The target is a bacterial transcriptional regulator of the PadR-like family.

Target sequence: MATKALIAASTKPMVLSILSYGENYGYNIIQEVERMSGGELQWTDAMLYPVLKRMEKEKLISSRWVKTESGRKRKYYKITDTGRAKLTEEKTQWLNVNTIFESLWGNQDRLSLTEIQIPIQ

Starting binder, a nanobody numbered sequentially along its chain: QVQLVESGGGLVQPGGSLRLSCAASRSFDDDEWVGWYRQAPGKERESVASHTRYRPAIYADSVKGRFTISRDNAKNTVYLQMNSLKPEDTAVYYCTTPDEEKERLSWGQGTQVTVSS

Backbone model:
């Protein structure tokens, strides 16, 4: 189970990653994150929409209103060029940290497992 | 503004089945997510099931294999088939769909499901 701090730090790069595959709307982003995470990440509208608003203010994403076939208005988000540059930066940072952890953890004997085991659920 | 009206709740014995219906005041778009939430006394609302036409439905772990969400867009209706009911399924069940303009879910009034032991 990921901590609140880790979830908060990963939200922006996750949104950018999803939008790099195409335009999307907020509630569908919530559902896709839940599906991809196997239920570990259950974002709410109260959590996601303020993040989207900040990312738009930072010009990482843009939005437009679309009328649907039923006549409703739906807001679609699209990643910008600035957002794609930020995504590349985020990928590099996350992968660098992971490489450091893999180096540190790869130096330990598995049979000395009095240290932390990751539970398999 | 959509109106959602749930029906089909009631009292049922453990192991029993119920089918909930949710009538909407408008049609659903095919790619629109519709869902069921529930709230037991003293607990927070929790997601039970959600559905769109283009993706497999999402279920809470506690109901997988027992509950099935479906929709009939021609009738503007969403269903929740609940099988093998347990006392812990006792709750008010709410139908939902997103309200993108208000950045939140639209909710029905709910229907009570009571599973007596």
């Amino acid at each position: 189970m990921a901590t609140k701090a880790l979830i908060a730090a990963s939200t922006k790069p996750m949104v950018l990653s999803i939008l790099s595959y195409g335009e999307n709307y907020g509630y569908n982003i919530i559902q896709e994150v839940e599906r991809m995470s196997g239920g570990e990440l259950q974002w709410t509208d109260a959590m996601l929409y303020p993040v989207l608003k900040r990312m738009e203010k930072e010009k990482l994403i843009s939005s437009r209103w679309v009328k649907t076939e039923s006549g409703r208005k739906r807001k679609y988000y699209k990643i910008t060029d600035t957002g794609r540059a930020k995504l590349t930066e985020e990928k590099t940072q996350w992968l660098n940290v992971n490489t450091i952890f893999e180096s540190l953890w790869g130096n330990q004997d598995r049979l000395s497992l009095t240290e932390i085991q990751i539970p398999i659920q | 503004q959509v109106q959602l009206v749930e029906s089909g709740g009631g009292l049922v014995q453990p192991g029993g089945s119920l089918r909930l219906s949710c009538a909407a005041s408008r049609s659903f778009d095919d790619d629109e997510w519709v869902g069921w939430y529930r709230q037991a006394p003293g607990k927070e609302r929790e997601s039970v099931a959600s559905h769109t036409r283009y993706r497999p439905a999402i279920y809470a772990d506690s109901v997988k294999g027992r509950f099935t969400i479906s929709r009939d867009n021609a009738k503007n209706t969403v269903y929740l088939q609940m099988n093998s009911l347990k006392p812990e399924d006792t709750a008010v069940y709410y139908c939902t769909t997103p309200d993108e303009e208000k950045e939140r879910l639209s909710w029905g009034q709910g229907t009570q499901v009571t599973v007596s032991s």

All structures and outcomes described here come from computation, and none from experiment.

The first mutant combines D31Y in CDR1 with E100Y in CDR3, and its computed binding is much weaker than that of the starting binder, our initial working design. Binder D31 ordinarily forms a salt bridge with target R74, while binder E100 packs against that same arginine and hydrogen-bonds to target Y49. The mutant has no reliable modelled pose. Replacing both acids with bulky, neutral rings probably leaves R74 poorly matched.

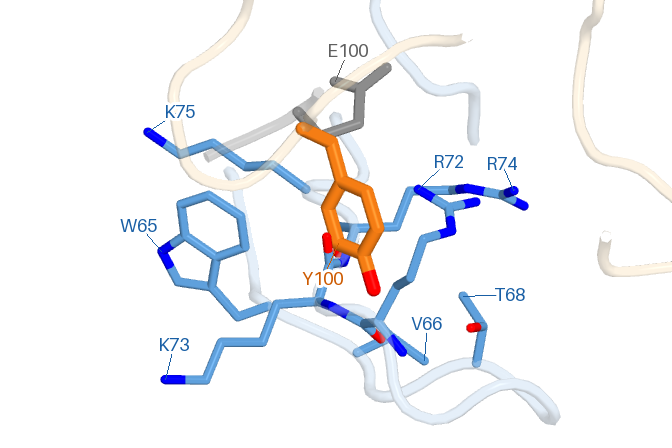
E100Y is overlaid on the earlier pose near target W65, R74 and K75, with the old side chain gray, the new one orange and target residues blue. Each close-up shows one of several predicted models, with close polar atoms joined by dashes; the discussion ignores those that don't recur across predictions.

For the mutant D29I, E32V, P56Y, E103I, predicted affinity is far lower than the working design's. In CDR1, D29 and E32 both pair with target R72, and D29 also hydrogen-bonds to the target's T68–S70 segment. The backbone of P56 in CDR2 bonds to target R35, and E103 in CDR3 rests on target Y49. No dependable pose emerges. Isoleucine and valine cannot supply the CDR1 charge pairs, a plausible cause, although the mutations cannot be judged separately.

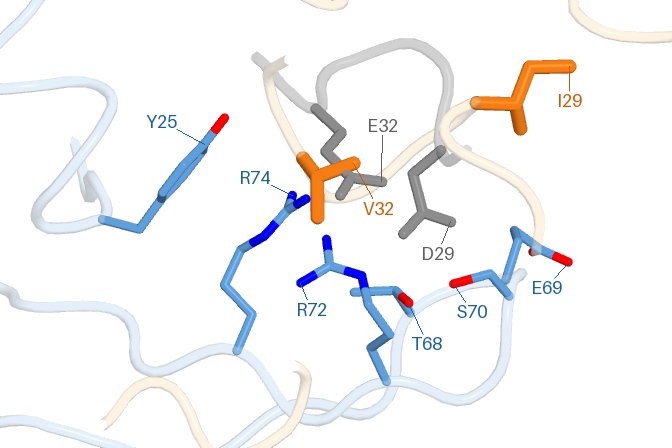
D29I and E32V are overlaid on the earlier pose near target T68, S70, R72 and R74.

Applied to the working design, D29L with P56W is predicted to disfavor binding. L29 still packs on target T68 and S70 but loses the aspartate's hydrogen bonds and its salt bridge to R72. W56 finds no stable partner, and the backbone bond to target R35 disappears. A new salt bridge from binder E103 to target K75 apparently does not make up for these polar losses.

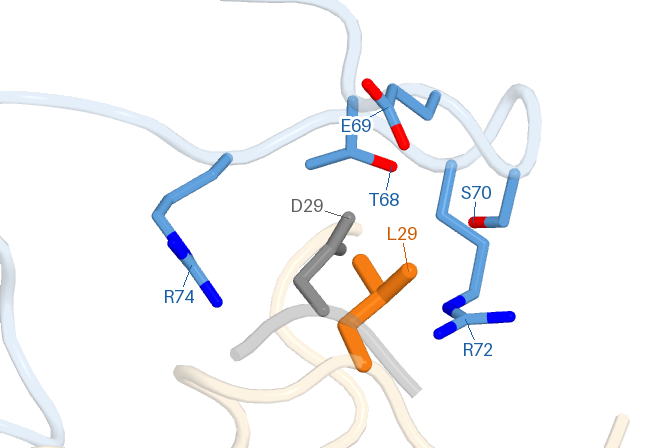
D29L is shown with target T68, E69, S70 and R72.

The prediction for R55K, in CDR2, is that binding stays about level. Lysine keeps the salt bridge to target E32. It gives up the arginine's packing on target R35 but also escapes that residue's like charge, so the effects may cancel. The working design retains R55.

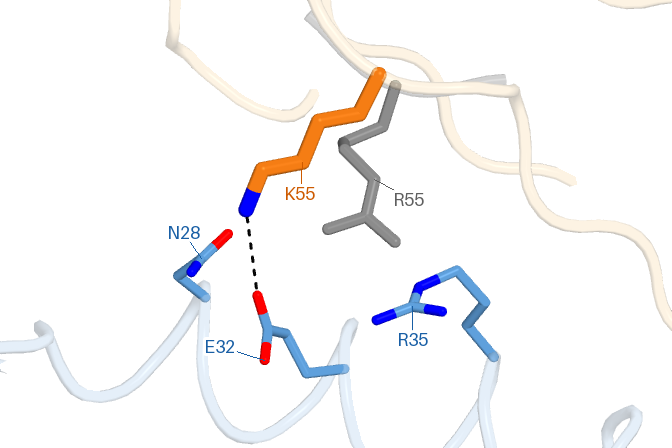
R55K is shown with target N28, E32 and R35.

The binder next receives D31R, R55K, E100L and R104L, and the computed outcome is a steep decline in binding. No pose can be assigned with confidence. R55K was neutral alone, and R104 in CDR3 only grazes target D45, so suspicion falls on the other mutations. D31R puts a positive charge where an acid paired with target R74, and leucine cannot make E100's hydrogen bond to target Y49.

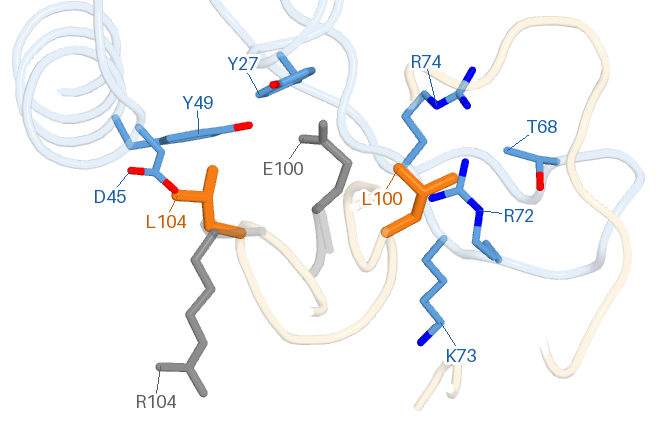
E100L and R104L are overlaid on the earlier pose near target D45, Y49 and R74.

Computed binding is much weaker for R26E, D29N, S50H and E103T together. Reversing the charge of R26 in CDR1 should relieve repulsion from target R72, yet the complex has no trustworthy pose. Asparagine lacks the charge for D29's salt bridge, histidine may be too large where S50 in CDR2 hydrogen-bonds to target Q31, and threonine shortens the side chain resting on target Y49. Any of these could hide a useful mutation.

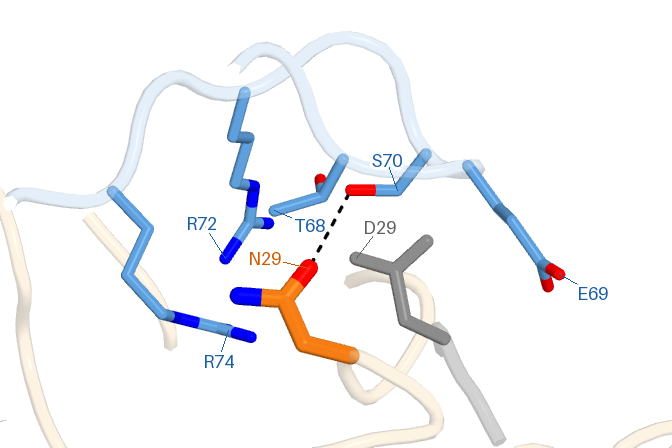
D29N is shown with target T68, E69, S70 and R72.

The mutant S27Y, R55Y has lower predicted affinity than the working design. In CDR1, the new tyrosine turns a marginal contact into packing on target S70 and hydrogen bonds to the backbone of target E69 and S70. Binder Y55, however, loses the salt bridge to target E32, and nearby binder I58 no longer packs on target Q31. The losses around CDR2 may outweigh the added contacts in CDR1.

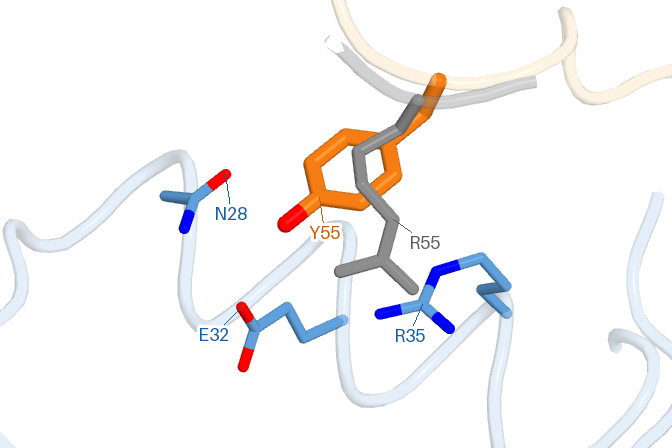
R55Y is shown with target N28, E32 and R35.

Introducing E32K and P98I strongly disfavors binding in the model. Binder E32 normally pairs with target R72, and P98 in CDR3 packs on target Y27. With the mutant's placement uncertain, the explanation is an inference: lysine would turn an attraction into a repulsion, while the branched isoleucine might fit poorly against the tyrosine ring.

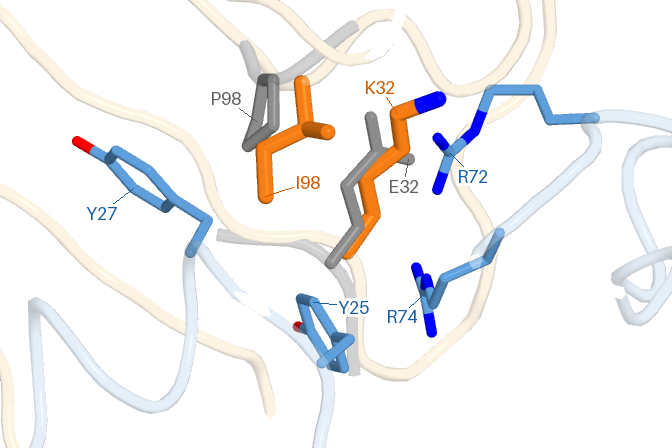
P98I and E32K are overlaid on the earlier pose near target Y27, R72 and R74.

For A57P with E100D, the call is that predicted binding goes up. Position 57 in CDR2 makes no lasting target contact before or after. D100 keeps the hydrogen bond to target Y49 and the packing on R74, and adds packing on target W65 and K75 and a bond to the K75 backbone. Elsewhere, binder Y37 bonds to target Y27, and binder L105 packs on target D45. The shorter acid appears to sit more snugly against the target's strands, though the proline could help indirectly by stiffening CDR2. This mutant becomes the working design.

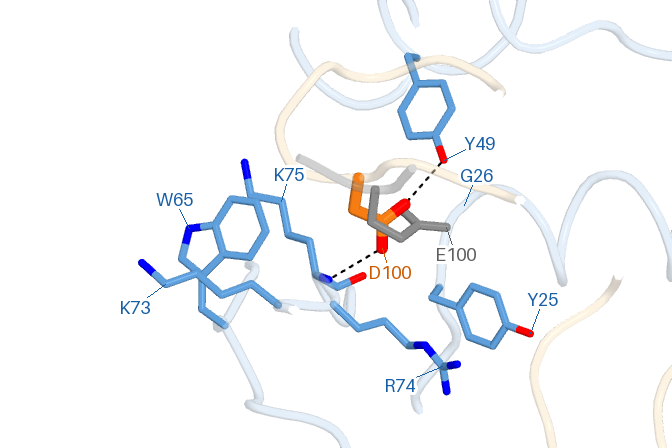
E100D is shown with target Y49, W65, R74 and K75.

The mutation W33R is made in CDR1, and the computed result is improved binding. Like tryptophan, arginine packs along target Y27, N28 and Q31 and hydrogen-bonds to N28, but its backbone now also bonds to target Y25. Binder D31 gains a hydrogen bond to target Y76, and binder E32 packs on R74. Meanwhile binder D29 loses its R72 salt bridge and S70 packing, and binder Y37 trades its bond to target Y27 for packing. A long, flexible side chain may let CDR1 settle better while still covering the helix. W33R is carried forward.

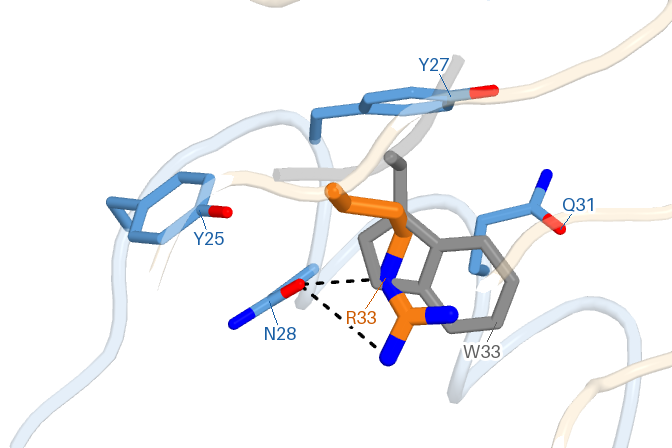
W33R is shown with target Y25, Y27, N28 and Q31.

Much weaker binding is computed for G35L with D100L. Leucine cannot reproduce D100's hydrogen bonds to target Y49 and the K75 backbone. Binder G35, at the end of CDR1, lies just within reach of target Y27, where a large side chain may not fit. Either could explain why the model finds no convincing pose.

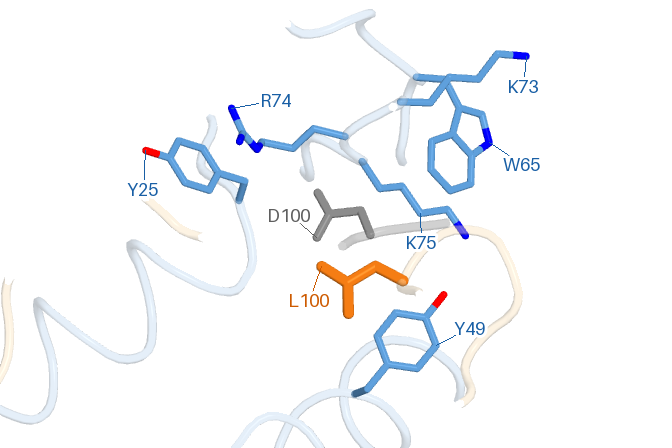
D100L is shown with target Y49, W65, R74 and K75.

Relative to the working design, the mutant D31Y, E103L has far lower predicted affinity. At this stage binder D31 engages target Y25, R74 and Y76, and binder E103 forms a salt bridge with target K53 as well as packing on Y49. The mutant's pose is unresolved. Both replacements remove an acid from a basic partner, which added hydrophobic surface seems unable to offset.

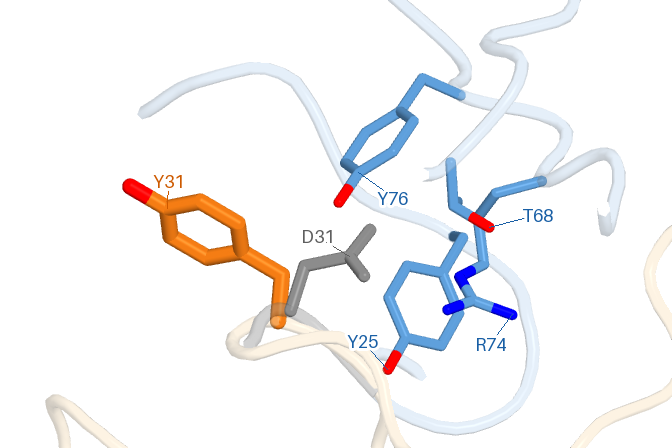
D31Y is overlaid on the earlier pose near target Y25, R74 and Y76.

Applied together, R26V, R55H, R104S and L105Y are predicted to disfavor binding heavily. Binder R26 lies against the like-charged target R72, while R55 and R104 now only skim the target. L105 in CDR3 is more engaged, packing on target Y27 and D45 and bonding to D45 through its backbone. Tyrosine might crowd this site, but without a credible pose the cause remains open.

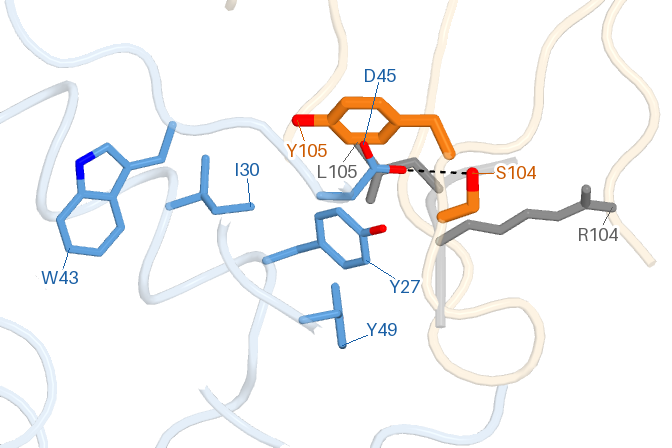
L105Y and R104S are shown with target Y27, D45 and Y49.

The prediction for R104Y is that binding drops sharply. Tyrosine packs on target D45 and Y49, which arginine hardly reached. However, binder D100 loses its hydrogen bond to Y49 and its packing on target W65 and R74. Binder D29 and D30 also come near the like-charged target E69, although binder E32 gains a salt bridge with R74. The ring seems to win its contacts by disturbing more valuable ones, so new packing must be judged along with its effects on neighbors.

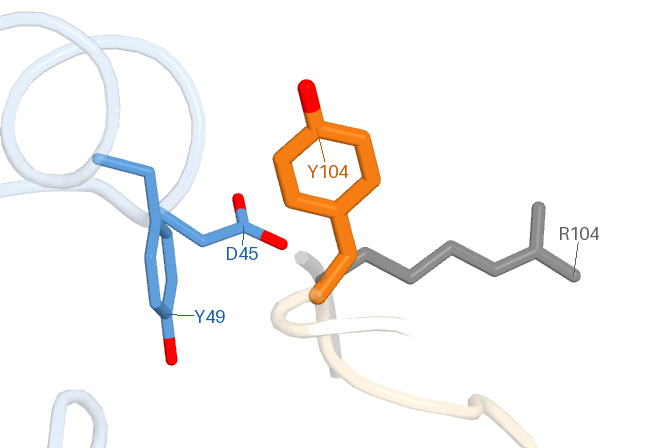
R104Y is shown with target D45 and Y49.

The binder is changed by R26D, R53Q, P98A and E101V, and the outcome is a predicted improvement in binding. D26 makes only slight contact but removes a positive charge beside target R72, and Q53 in CDR2, like its predecessor, has no steady partner. In CDR3, A98 keeps the packing on target Y25 and Y27 while losing a backbone bond to R72, and V101 preserves the packing on target W65 and K73. R72 now packs against binder V2, bonds to the backbone of binder S27 and regains its salt bridge with binder D29. Relief of repulsion is a reasonable explanation, but no mutation is tested alone. All four enter the working design.

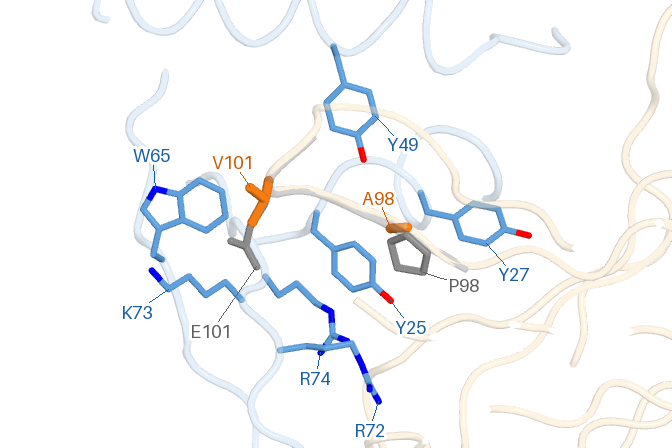
P98A and E101V are shown with target Y25, Y27, W65 and K73.

For S27E with E103M, computed binding is much weaker, and no reliable pose is found. Methionine could still pack on target Y49 but cannot keep E103's salt bridge to K53. Glutamate adds bulk and charge to an already acidic CDR1, possibly disturbing the backbone bond from binder S27 to target R72.

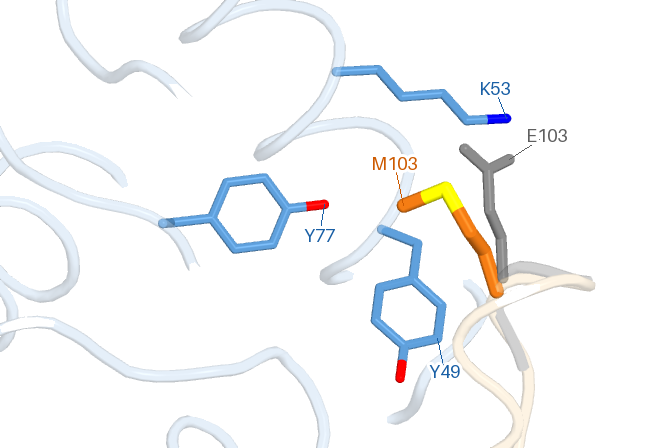
E103M is shown with target Y49 and K53.

Predicted affinity for the mutant E32F, R33S, D100G, R104W falls far below the working design's. Binder E32 had bridged target R72 and R74, R33 had covered the helix at target Y27, N28 and Q31, and D100 had bonded to target Y49 and K75. The replacements are ill equipped for these roles, and tryptophan puts a ring at position 104, where tyrosine was disruptive. The pose is uncertain, and several losses probably compound.

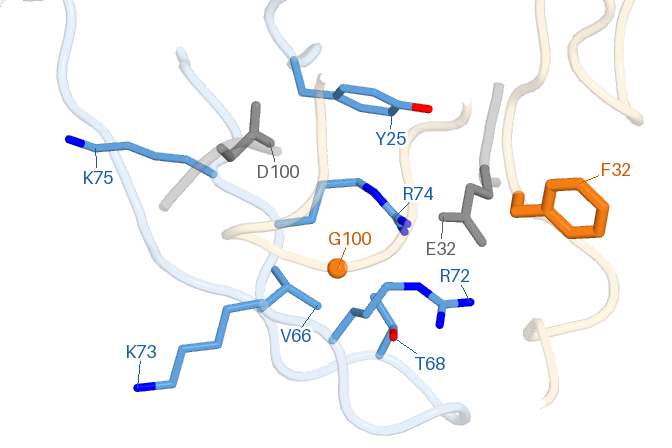
D100G and E32F are overlaid on the earlier pose near target R72, R74 and K75.

In the working design, F28K, E32K, G35Y and L105R are expected to disfavor binding severely. No well-defined pose results. The lysines add positive charge to CDR1 near target R72, and one removes the salt bridges to R72 and R74. Tyrosine at binder position 35 may crowd target Y27, while arginine replaces the leucine packed against that ring. Repulsion and poor fit are both plausible.

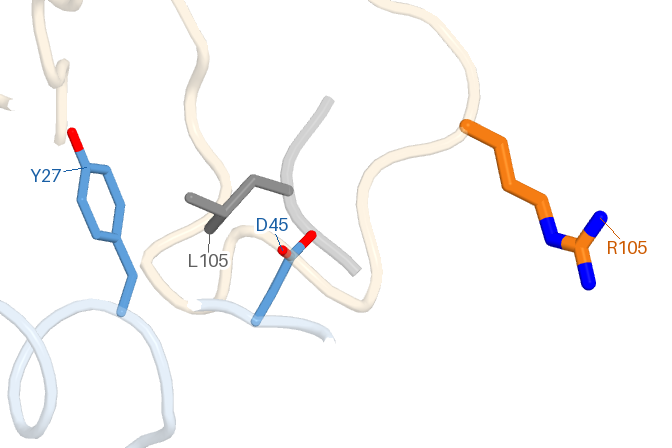
L105R is overlaid on the earlier pose near target Y27 and D45.

The best design overall carries R26D, W33R, R53Q, A57P, P98A, E100D and E101V. It has a confidently modelled interface and is predicted to bind far better than the starting binder.

Final sequence: QVQLVESGGGLVQPGGSLRLSCAASDSFDDDERVGWYRQAPGKERESVASHTQYRPPIYADSVKGRFTISRDNAKNTVYLQMNSLKPEDTAVYYCTTADDVKERLSWGQGTQVTVSS

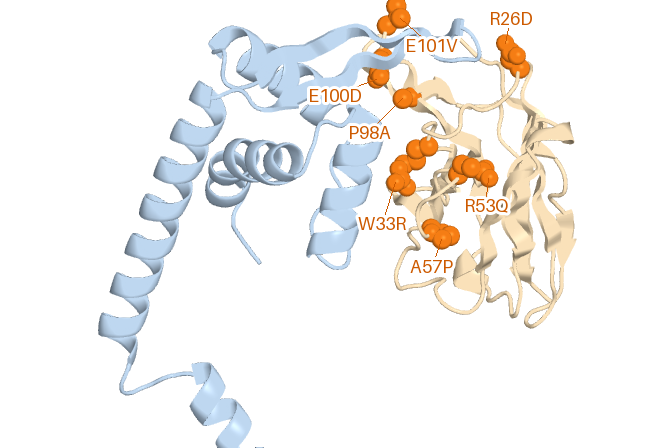
The whole final complex is shown with the target pale blue, the binder pale orange and the side chains that differ from the start as orange spheres.

The predictions favor a binder that meets this target's basic residues with well-placed acids. Binder D29, D31 and E32 surround target R72 and R74, with D29 also bonding to the T68–S70 segment. In CDR3, D100 bonds to target Y49 and the K75 backbone, and E103 pairs with target K53. Every mutant that removes an acid from one of these positions fares worse, though always in company with other mutations. Charge is not needed everywhere, since valine at binder position 101 suffices to pack on target W65 and K73.

Along the target helix bearing Y27, N28 and Q31, the predictions favor side chains that combine packing with hydrogen bonding, with arginine preferred to tryptophan at binder position 33. Binder Y37, T96, A98 and L105 gather around target Y27, while binder S47 and S50 bond to target Q31 and I58 packs against it. The modelled results argue against positive charge facing target R72 and R74, against hydrophobic replacements for the anchoring acids and, less conclusively, against bulk at binder position 35. They also disfavor an aromatic ring at position 104, where extra packing comes at the apparent expense of D100.